Q: What is the target?

A: It is a bacterial DUF433 domain-containing protein, possibly just one domain of it. The binder is a nanobody of 124 residues.

Q: Here is the target sequence: MKYVHPRYPRITIDPDVCTGKPCIRGIRFPVTSLLAYLSSGMTYEALLTEFPFLEREDILEALSFSSEMLHENFFRFKKQLNNEVFA

And here is the starting nanobody: QVQLVESGGSLVQPGGSLRLSCAASGRTFGLYAMGWFRQAPGKEREFVAAISSSGGSTNYADSAKGRFTLSRDNTKNTVYLQMNSLKPDDTAVYYCAAAPFDFDLDDERNYFYWGQGTQVTVSS

A model of the two together, with the target as the first chain:
């Protein structure tokens, strides 16, 4: 079943595309691969040149999506830890 | 962007050996996993072998296991496919391809850049 997050319309999750990893606009290009290229030091311009199907807005939205996912996991993890301490 | 050029395709007798090379242009070669695919006349293109971007992991189709060895030299931007114990069924055009990540490398849809192919013919 294909899923598009309501706040991140460029991020798609489709089991038939890269085994359900979050991808850019249904393209076989995962958010995690985009993050890996950025973390290796590629500039936005270099990334857009290397992968012409990407748009600058894709990069920005992927970063926002990743930030949201990291925040959500931290909050869930923090709540679990607090419950264990008081149990 | 990367451009890929295969070489080394030839006519060989059954049981023979052949080494294919794939030369890549561009400064980003080391970021790509590399794969070899082949297409025999009248058949669909099929996976042969793939190597991760670092060279630390290789994957082979069942038809290639034990006979073919894939390696890469990131300082020369080149991938090598050593083919031993060749059979007539190995006759095909062999294509080199590059993928921007290291997973599901047997799926040709994950490869963004392709060479023009090199012909391998195994016949007595």
């Amino acid at each position: 079943m294909k899923y598009v997050h309501p706040r991140y319309p460029r991020i798609t999750i489709d089991p038939d595309v890269c085994t359900g990893k979050p991808c850019i606009r249904g393209i076989r290009f995962p958010v995690t691969s985009l993050l890996a290229y950025l973390s290796s030091g590629m500039t936005y311009e270099a990334l857009l040149t290397e992968f012409p199907f990407l748009e600058r807005e894709d990069i920005l939205e992927a970063l926002s999506f990743s930030s949201e996912m990291l925040h959500e996991n931290f909050f869930r993890f923090k709540k679990q830890l607090n419950n264990e301490v008081f149990a | 962007q990367v451009q890929l050029v295969e070489s080394g395709g030839s006519l060989v007798q059954p049981g023979g050996s052949l080494r294919l090379s794939c030369a890549a242009s561009g400064r980003t070669f080391g970021l790509y996993a590399m794969g070899w695919f082949r297409q025999a006349p009248g058949k669909e293109r099929e996976f042969v072998a793939a190597i991760s971007s670092s060279g630390g992991s290789t994957n082979y189709a069942d038809s290639a296991k034990g006979r073919f060895t894939l390696s890469r030299d990131n300082t020369k931007n080149t991938v090598y496919l050593q083919m031993n114990s060749l059979k007539p069924d190995d006759t095909a055009v062999y294509y080199c391809a590059a993928a921007p990540f290291d997973f599901d490398l047997d799926d040709e849809r994950n490869y963004f850049y392709w060479g023009q192919g090199t012909q391998v013919t195994v016949s007595s």

Which part of the target is in question?

A: The site combines helical residues T32, S33, A36, Y37, T49 and E50 with loop residues D16, C18, T19, K21, R28, F29, P30, M42, F51, P52 and F53. Numbering runs sequentially along each chain, with no antibody scheme. Every structure and effect here is computed by a prediction model, with nothing measured in a lab. Each variant is compared with the template, the best design so far, and substitutions always refer to the nanobody.

Q: What happens with T28->I in CDR1, plus F103->W and D104->S in CDR3?

A: The starting nanobody has no reliable placement on the target, so these residues have no known partners. The variant is predicted to diminish binding and is set aside. It finds no dependable pose either, leaving no contacts to explain the result.

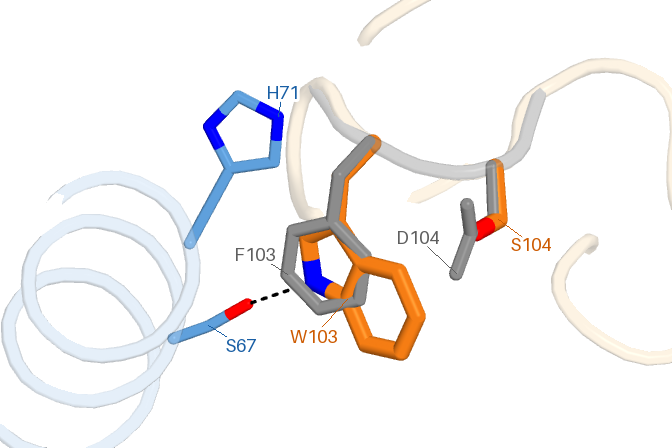
F103->W and D104->S near target S67 and H71, with the old binder laid onto the new pose; close-ups show old side chains in gray, new ones in orange and target residues in blue. Dashes in these pictures mark polar contacts in a single prediction; the text goes by what most predictions agree on, which may be fewer bonds.

Q: And P100->L, F103->L and R109->F, all in CDR3?

A: Their original contacts are likewise unknown. Predicted affinity falls, and the template stays. The loop loses a rigid proline and a charge while gaining hydrophobic surface, but with its position still uncertain, no single substitution can be blamed.

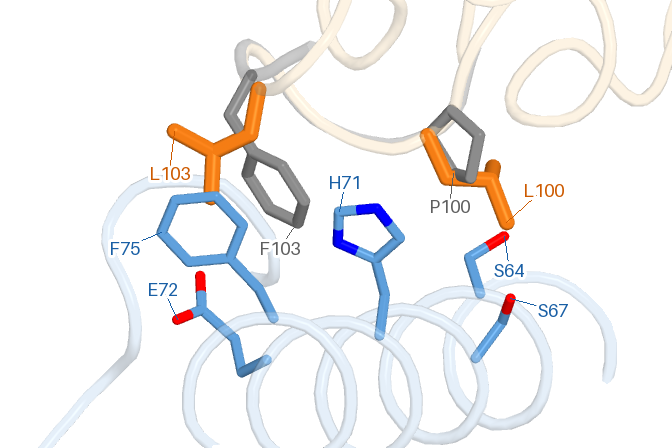
P100->L and F103->L near target S64, S67, H71, E72 and F75, with the old binder laid onto the new pose.

Q: What about L31->Y and Y32->N in CDR1, with F112->Y in CDR3?

A: None of the three has an established partner. This variant is expected to be a weaker binder and is dropped. Moving the CDR1 tyrosine along by one position and adding a hydroxyl in CDR3 leaves the pose unresolved.

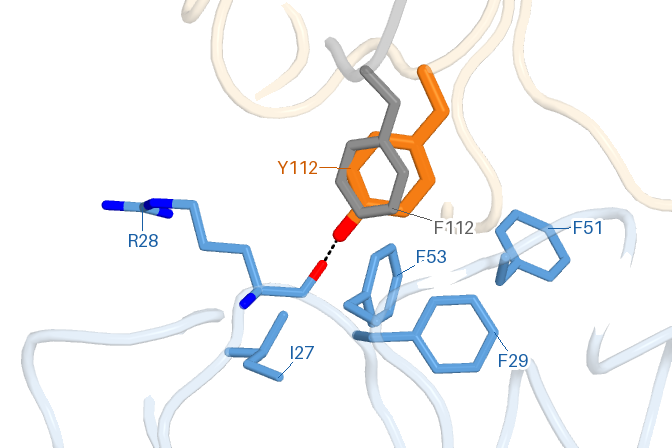
F112->Y beside target I27, R28, F29, F51 and F53.

Q: What does F103->W do alone?

A: This CDR3 phenylalanine has no contacts that can be trusted. Tryptophan is predicted to diminish binding, so it is not kept. The larger ring may be harder to accommodate, though the model offers no firm pose to confirm that.

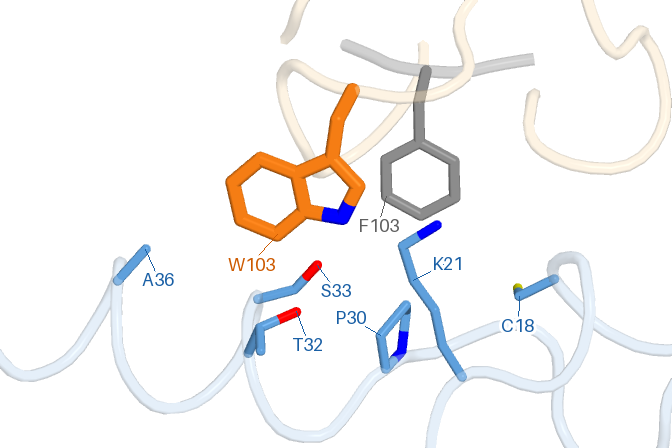
F103->W beside target C18, K21, P30, T32, S33 and A36.

Q: How about F103->A together with R109->G?

A: Both CDR3 residues are still unplaced in the template. Predicted affinity falls, and the pair is discarded. Two large side chains go at once and glycine can loosen a loop, but the docking is too uncertain to separate these effects.

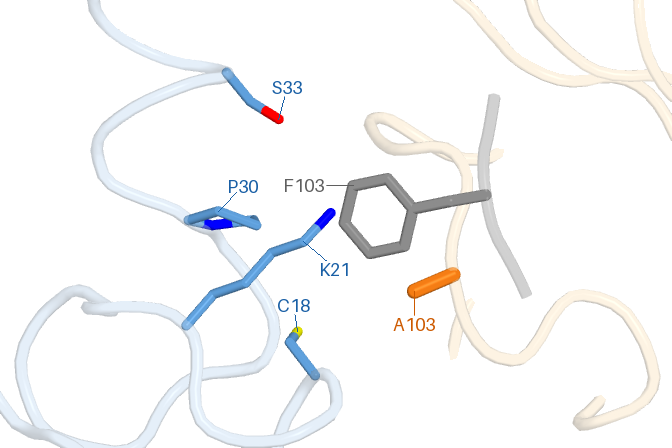
F103->A beside target C18, K21, P30 and S33.

Q: And N110->F with F112->Y?

A: Neither CDR3 position has a defined contact so far. The result is expected to be a weaker binder, so the starting design remains the template. With no credible pose, the cost could come from replacing the polar asparagine, adding the hydroxyl, or both.

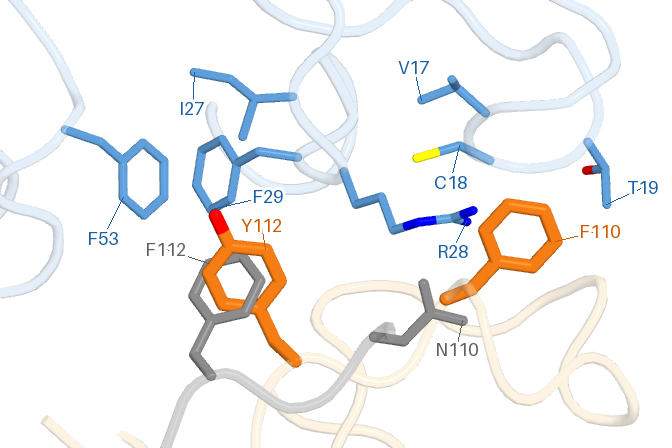
N110->F and F112->Y near target V17, C18, T19, I27, R28, F29 and F53.

Q: What comes of F112->H?

A: The phenylalanine has no assignable partner. Histidine is predicted to boost binding, and this variant becomes the template. A defined pose now appears, with H112 hydrogen bonding to the backbone of target R28 and resting against target F29 and F53. Histidine probably suits this spot because its compact ring can both pack against aromatics and form a hydrogen bond. Phenylalanine lacks the polar group, while tyrosine, tried only alongside other substitutions, holds its hydroxyl farther out.

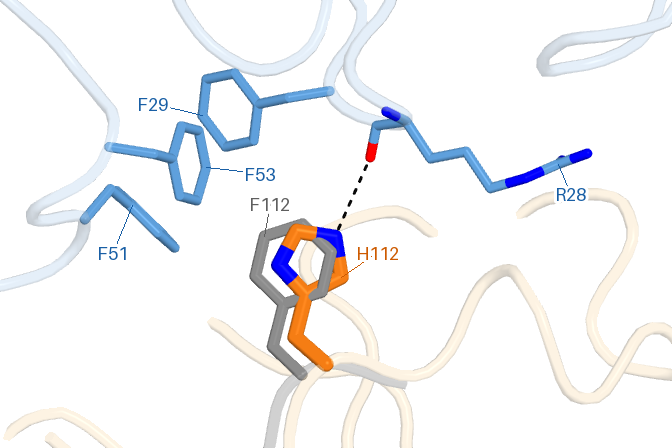
F112->H beside target R28, F29, F51 and F53.

Q: What follows from F103->N and D107->I in CDR3?

A: In the template, F103 lies against target C18, K21 and P30, while D107 only grazes target R28. Predicted affinity falls sharply, and neither substitution is retained. The defined pose is lost. Polar asparagine may sit poorly against that largely nonpolar surface, or losing the aspartate may disturb the loop near the target's arginine.

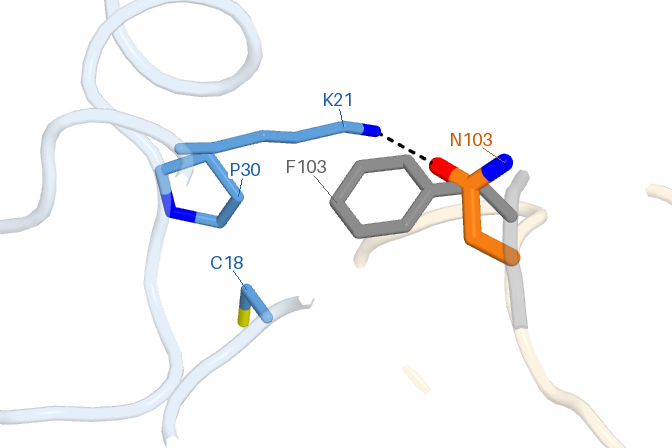
F103->N beside target C18, K21 and P30.

Q: How does F101->I fare?

A: This CDR3 phenylalanine packs against target C18 and P30. The isoleucine variant is expected to be a stronger binder and takes over as the template. I101 keeps only the P30 contact, and the backbone of nanobody P100 switches its hydrogen bond from target Y37 to target S33. A smaller, branched side chain may let the loop settle better against the helix, despite touching less of the target itself.

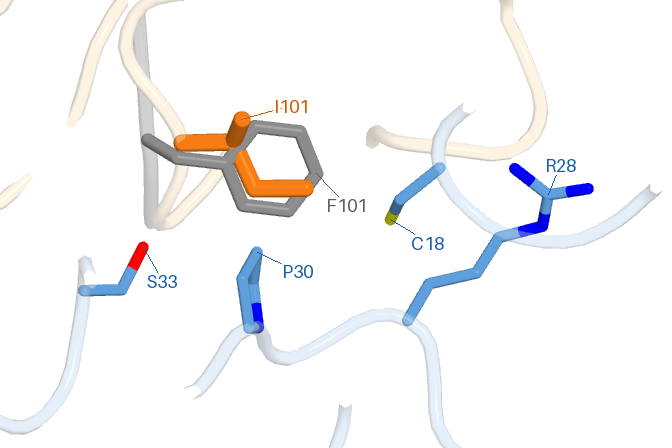
F101->I beside target C18, R28, P30 and S33.

Q: What about A33->S in CDR1 with F103->A in CDR3?

A: Nanobody A33 makes no steady contact, and F103 still leans on target C18, K21 and P30. Predicted affinity rises, and both substitutions are carried forward. The new serine stays off the target and A103 just brushes target S33, but the neighboring residues rearrange. I101 gains backbone hydrogen bonds to target S33 and Y37 and packs against target A36. Meanwhile, nanobody P100 gives up its bond to target S33 and its packing with target Y37 and F51.

Removing the ring plausibly lets CDR3 reseat, although the serine may contribute. F103->A also appeared in an unsuccessful variant, with R109->G on the starting design, so its context probably matters.

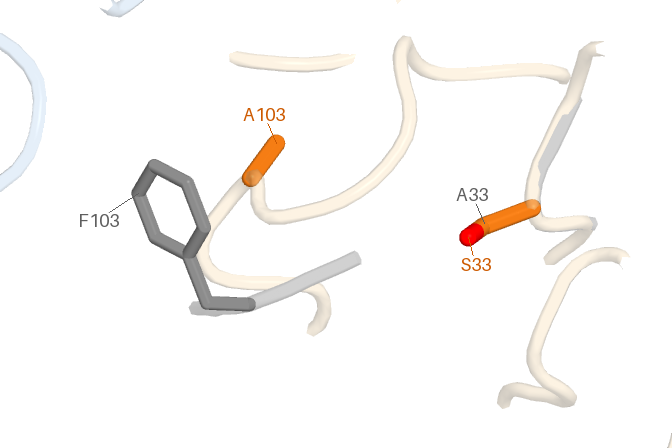
A33->S and F103->A, with the old binder laid onto the new pose and no target residue close enough to draw.

Q: What is the effect of L105->P?

A: L105 sits in CDR3 without any lasting target contact. Predicted binding is essentially unchanged, so the template stands. Proline makes no contact either, and the loop apparently tolerates its backbone constraint.

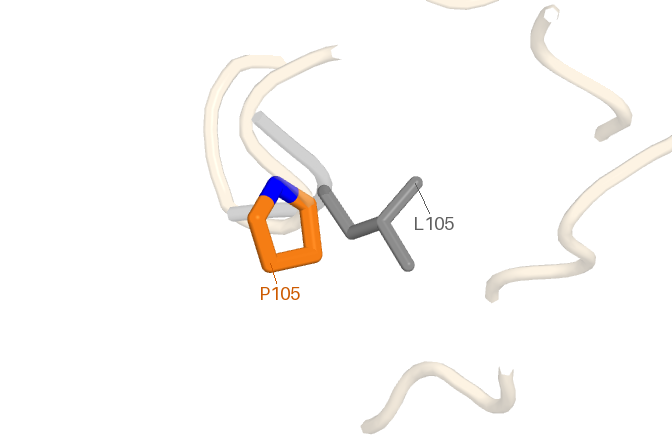
L105->P, with no target residue close enough to draw.

Q: And L105->P combined with S52->T in CDR2?

A: Neither original residue engages the target consistently. The variant is expected to bind about as well as the template and is not adopted. Both replacements also stay clear, so threonine's extra methyl group presumably has no target surface to meet.

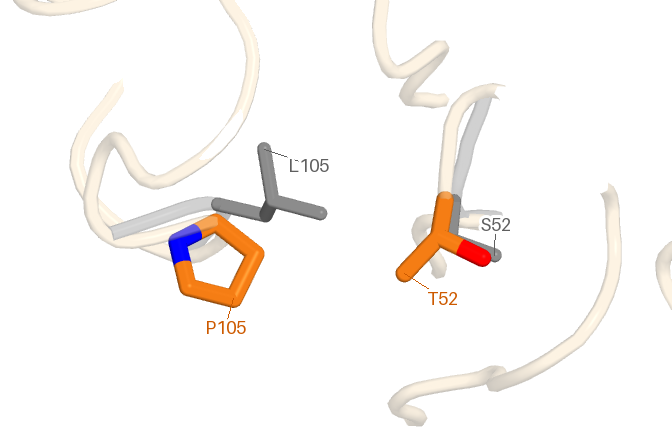
S52->T and L105->P, with no target residue near enough to show.

Q: What if S52->T is paired with S53->A?

A: Both CDR2 serines lie outside the steady interface. Predicted affinity holds roughly level, and the serines stay. The new residues form no stable contacts, which suggests that small changes in this part of CDR2 matter little.

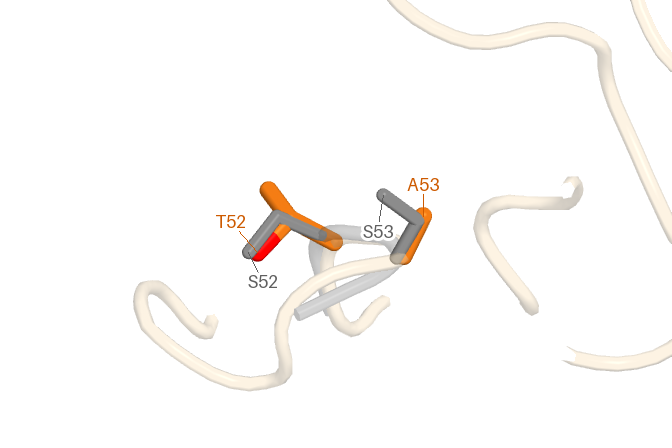
S52->T and S53->A, with no target residue within drawing range.

Q: What does N110->T do?

A: N110, in CDR3, hydrogen bonds to target R28. Threonine is predicted to diminish binding greatly and is rejected. It barely reaches the arginine, and although nanobody D104 picks up packing with target C18 and a hydrogen bond to the backbone of target T19, these do not compensate. The likely reason is geometry: asparagine's amide extends farther than threonine's hydroxyl, so being polar is not enough.

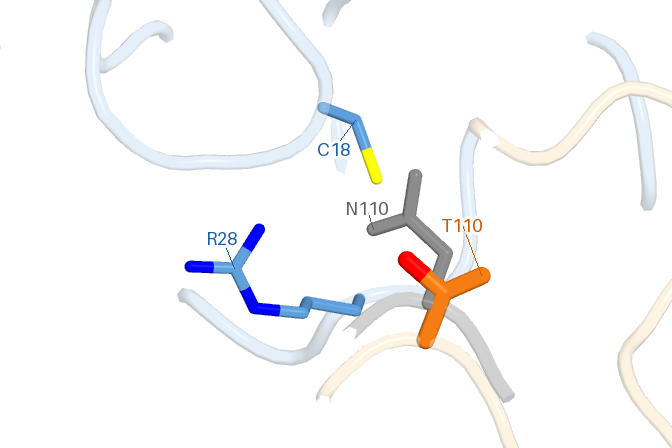
N110->T beside target C18 and R28.

Q: How about R109->E, N110->D and H112->R?

A: All three CDR3 residues meet target R28. R109 packs against it despite their like charges, N110 hydrogen bonds to it, and H112 bonds to its backbone while touching target F53. This variant is expected to be a much weaker binder, and the template is kept. No trustworthy pose survives. Acids facing an arginine look attractive on paper, but these substitutions probably disrupt a close fit and put a new positive charge nearby. Their separate shares are unknown.

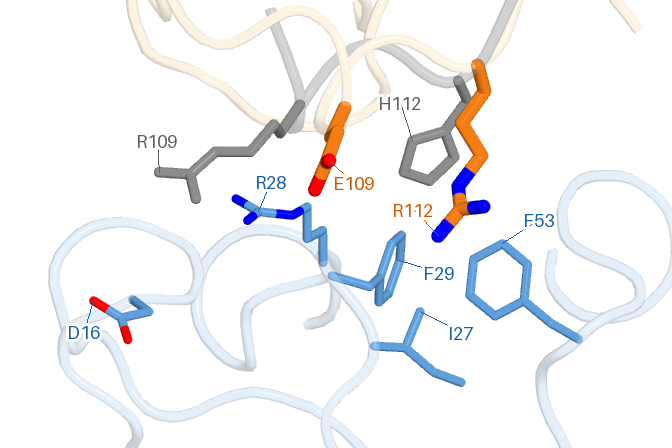
R109->E and H112->R near target D16, I27, R28, F29 and F53.

Q: What happens with D106->E?

A: This CDR3 aspartate has no regular partner on the target. Predicted affinity hardly moves, so D106 remains. Glutamate preserves the charge and, though longer, finds no partner either, which probably explains the indifference.

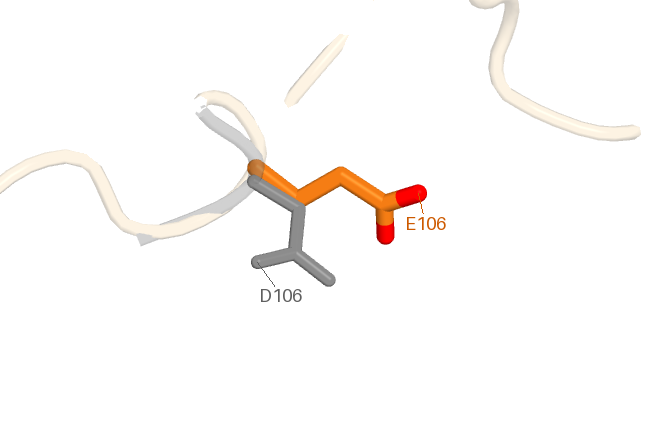
D106->E, with no target residue close enough to draw.

Q: And S54->D in CDR2, with L105->P and Y111->M in CDR3?

A: None of these is in steady contact with the target. Together the substitutions are predicted to boost binding, and all three enter the template. The new residues remain off the interface, so contacts do not explain the gain. L105->P alone was neutral, which points toward the other two or the combination, perhaps acting through loop shape or overall charge.

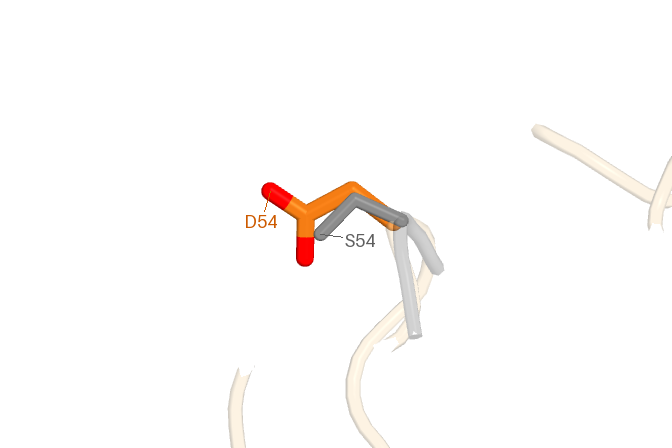
S54->D, with no target residue near enough to show.

Q: What about T28->R in CDR1, with R109->V and N110->W in CDR3?

A: Nanobody T28 hydrogen bonds to and packs against target E50. R109 lies along target R28 and bonds to it through its own backbone, while N110 also hydrogen bonds to that arginine. Predicted affinity falls steeply, and the variant is dropped.

The new CDR1 arginine only skims target M42, A46 and E50, and V109 scarcely touches target R28. W110 spreads over target C18, T19, K21, C23, R28 and P30, but without asparagine's hydrogen bond. Nanobody Q1 also loses its backbone bond to target E50, and D104 its bond to target T19. Broad packing seems a poor exchange for well-placed hydrogen bonds, though no one substitution is isolated.

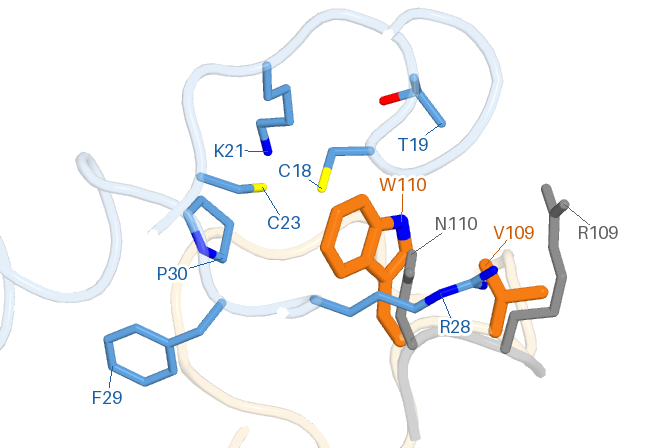
R109->V and N110->W near target C18, T19, K21, C23, R28, F29 and P30.

Q: Which design comes out best overall?

A: It is the template carrying A33->S, S54->D, F101->I, F103->A, L105->P, Y111->M and F112->H. It is expected to be a far stronger binder than the start, although its modelled interface is only moderately confident.

Its sequence is: QVQLVESGGSLVQPGGSLRLSCAASGRTFGLYSMGWFRQAPGKEREFVAAISSDGGSTNYADSAKGRFTLSRDNTKNTVYLQMNSLKPDDTAVYYCAAAPIDADPDDERNMHYWGQGTQVTVSS

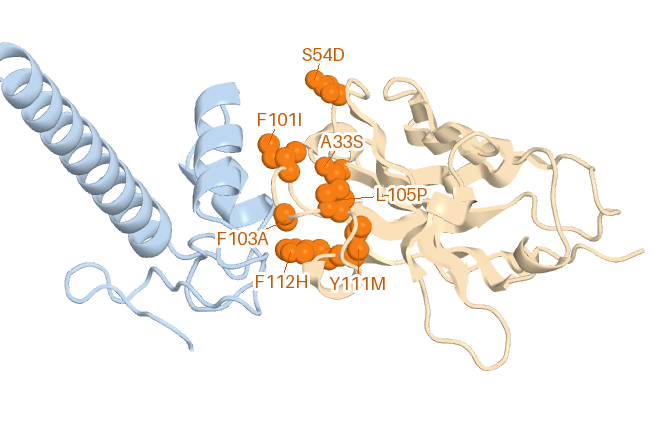
The whole final complex, with the target in pale blue, the nanobody in pale orange and side chains that differ from the start as orange spheres.

Q: What does this target want from a binder?

A: The predictions favor a precise fit around target R28. That means an asparagine at nanobody position 110 to hydrogen bond with it, and a histidine at 112 to reach its backbone and pack on target F53. Single substitutions support both choices. Nanobody R109 also lies against that arginine, and every variant replacing it fares worse, though it is never changed alone.

Earlier in CDR3, the models prefer compact side chains. I101 packs on target Y37 and bonds through its backbone to target S33 and Y37, while A103, introduced with the CDR1 serine, ends up against target P30. Nanobody P100 rests on target F29, the D102 backbone bonds to target K21, and D104 adds a salt bridge to that lysine and a hydrogen bond to target T19.

On the other side, nanobody T28 and Y32 offer hydrogen bonds to target E50, as does the backbone of Q1, and L31 supplies hydrophobic packing against target Y37 and M42. These roles rest mainly on the modelled pose.

The predictions argue against tryptophan at nanobody position 103, against trading the N110 hydrogen bond for a shorter or bulkier side chain, and against redesigning the residues around target R28 by charge alone.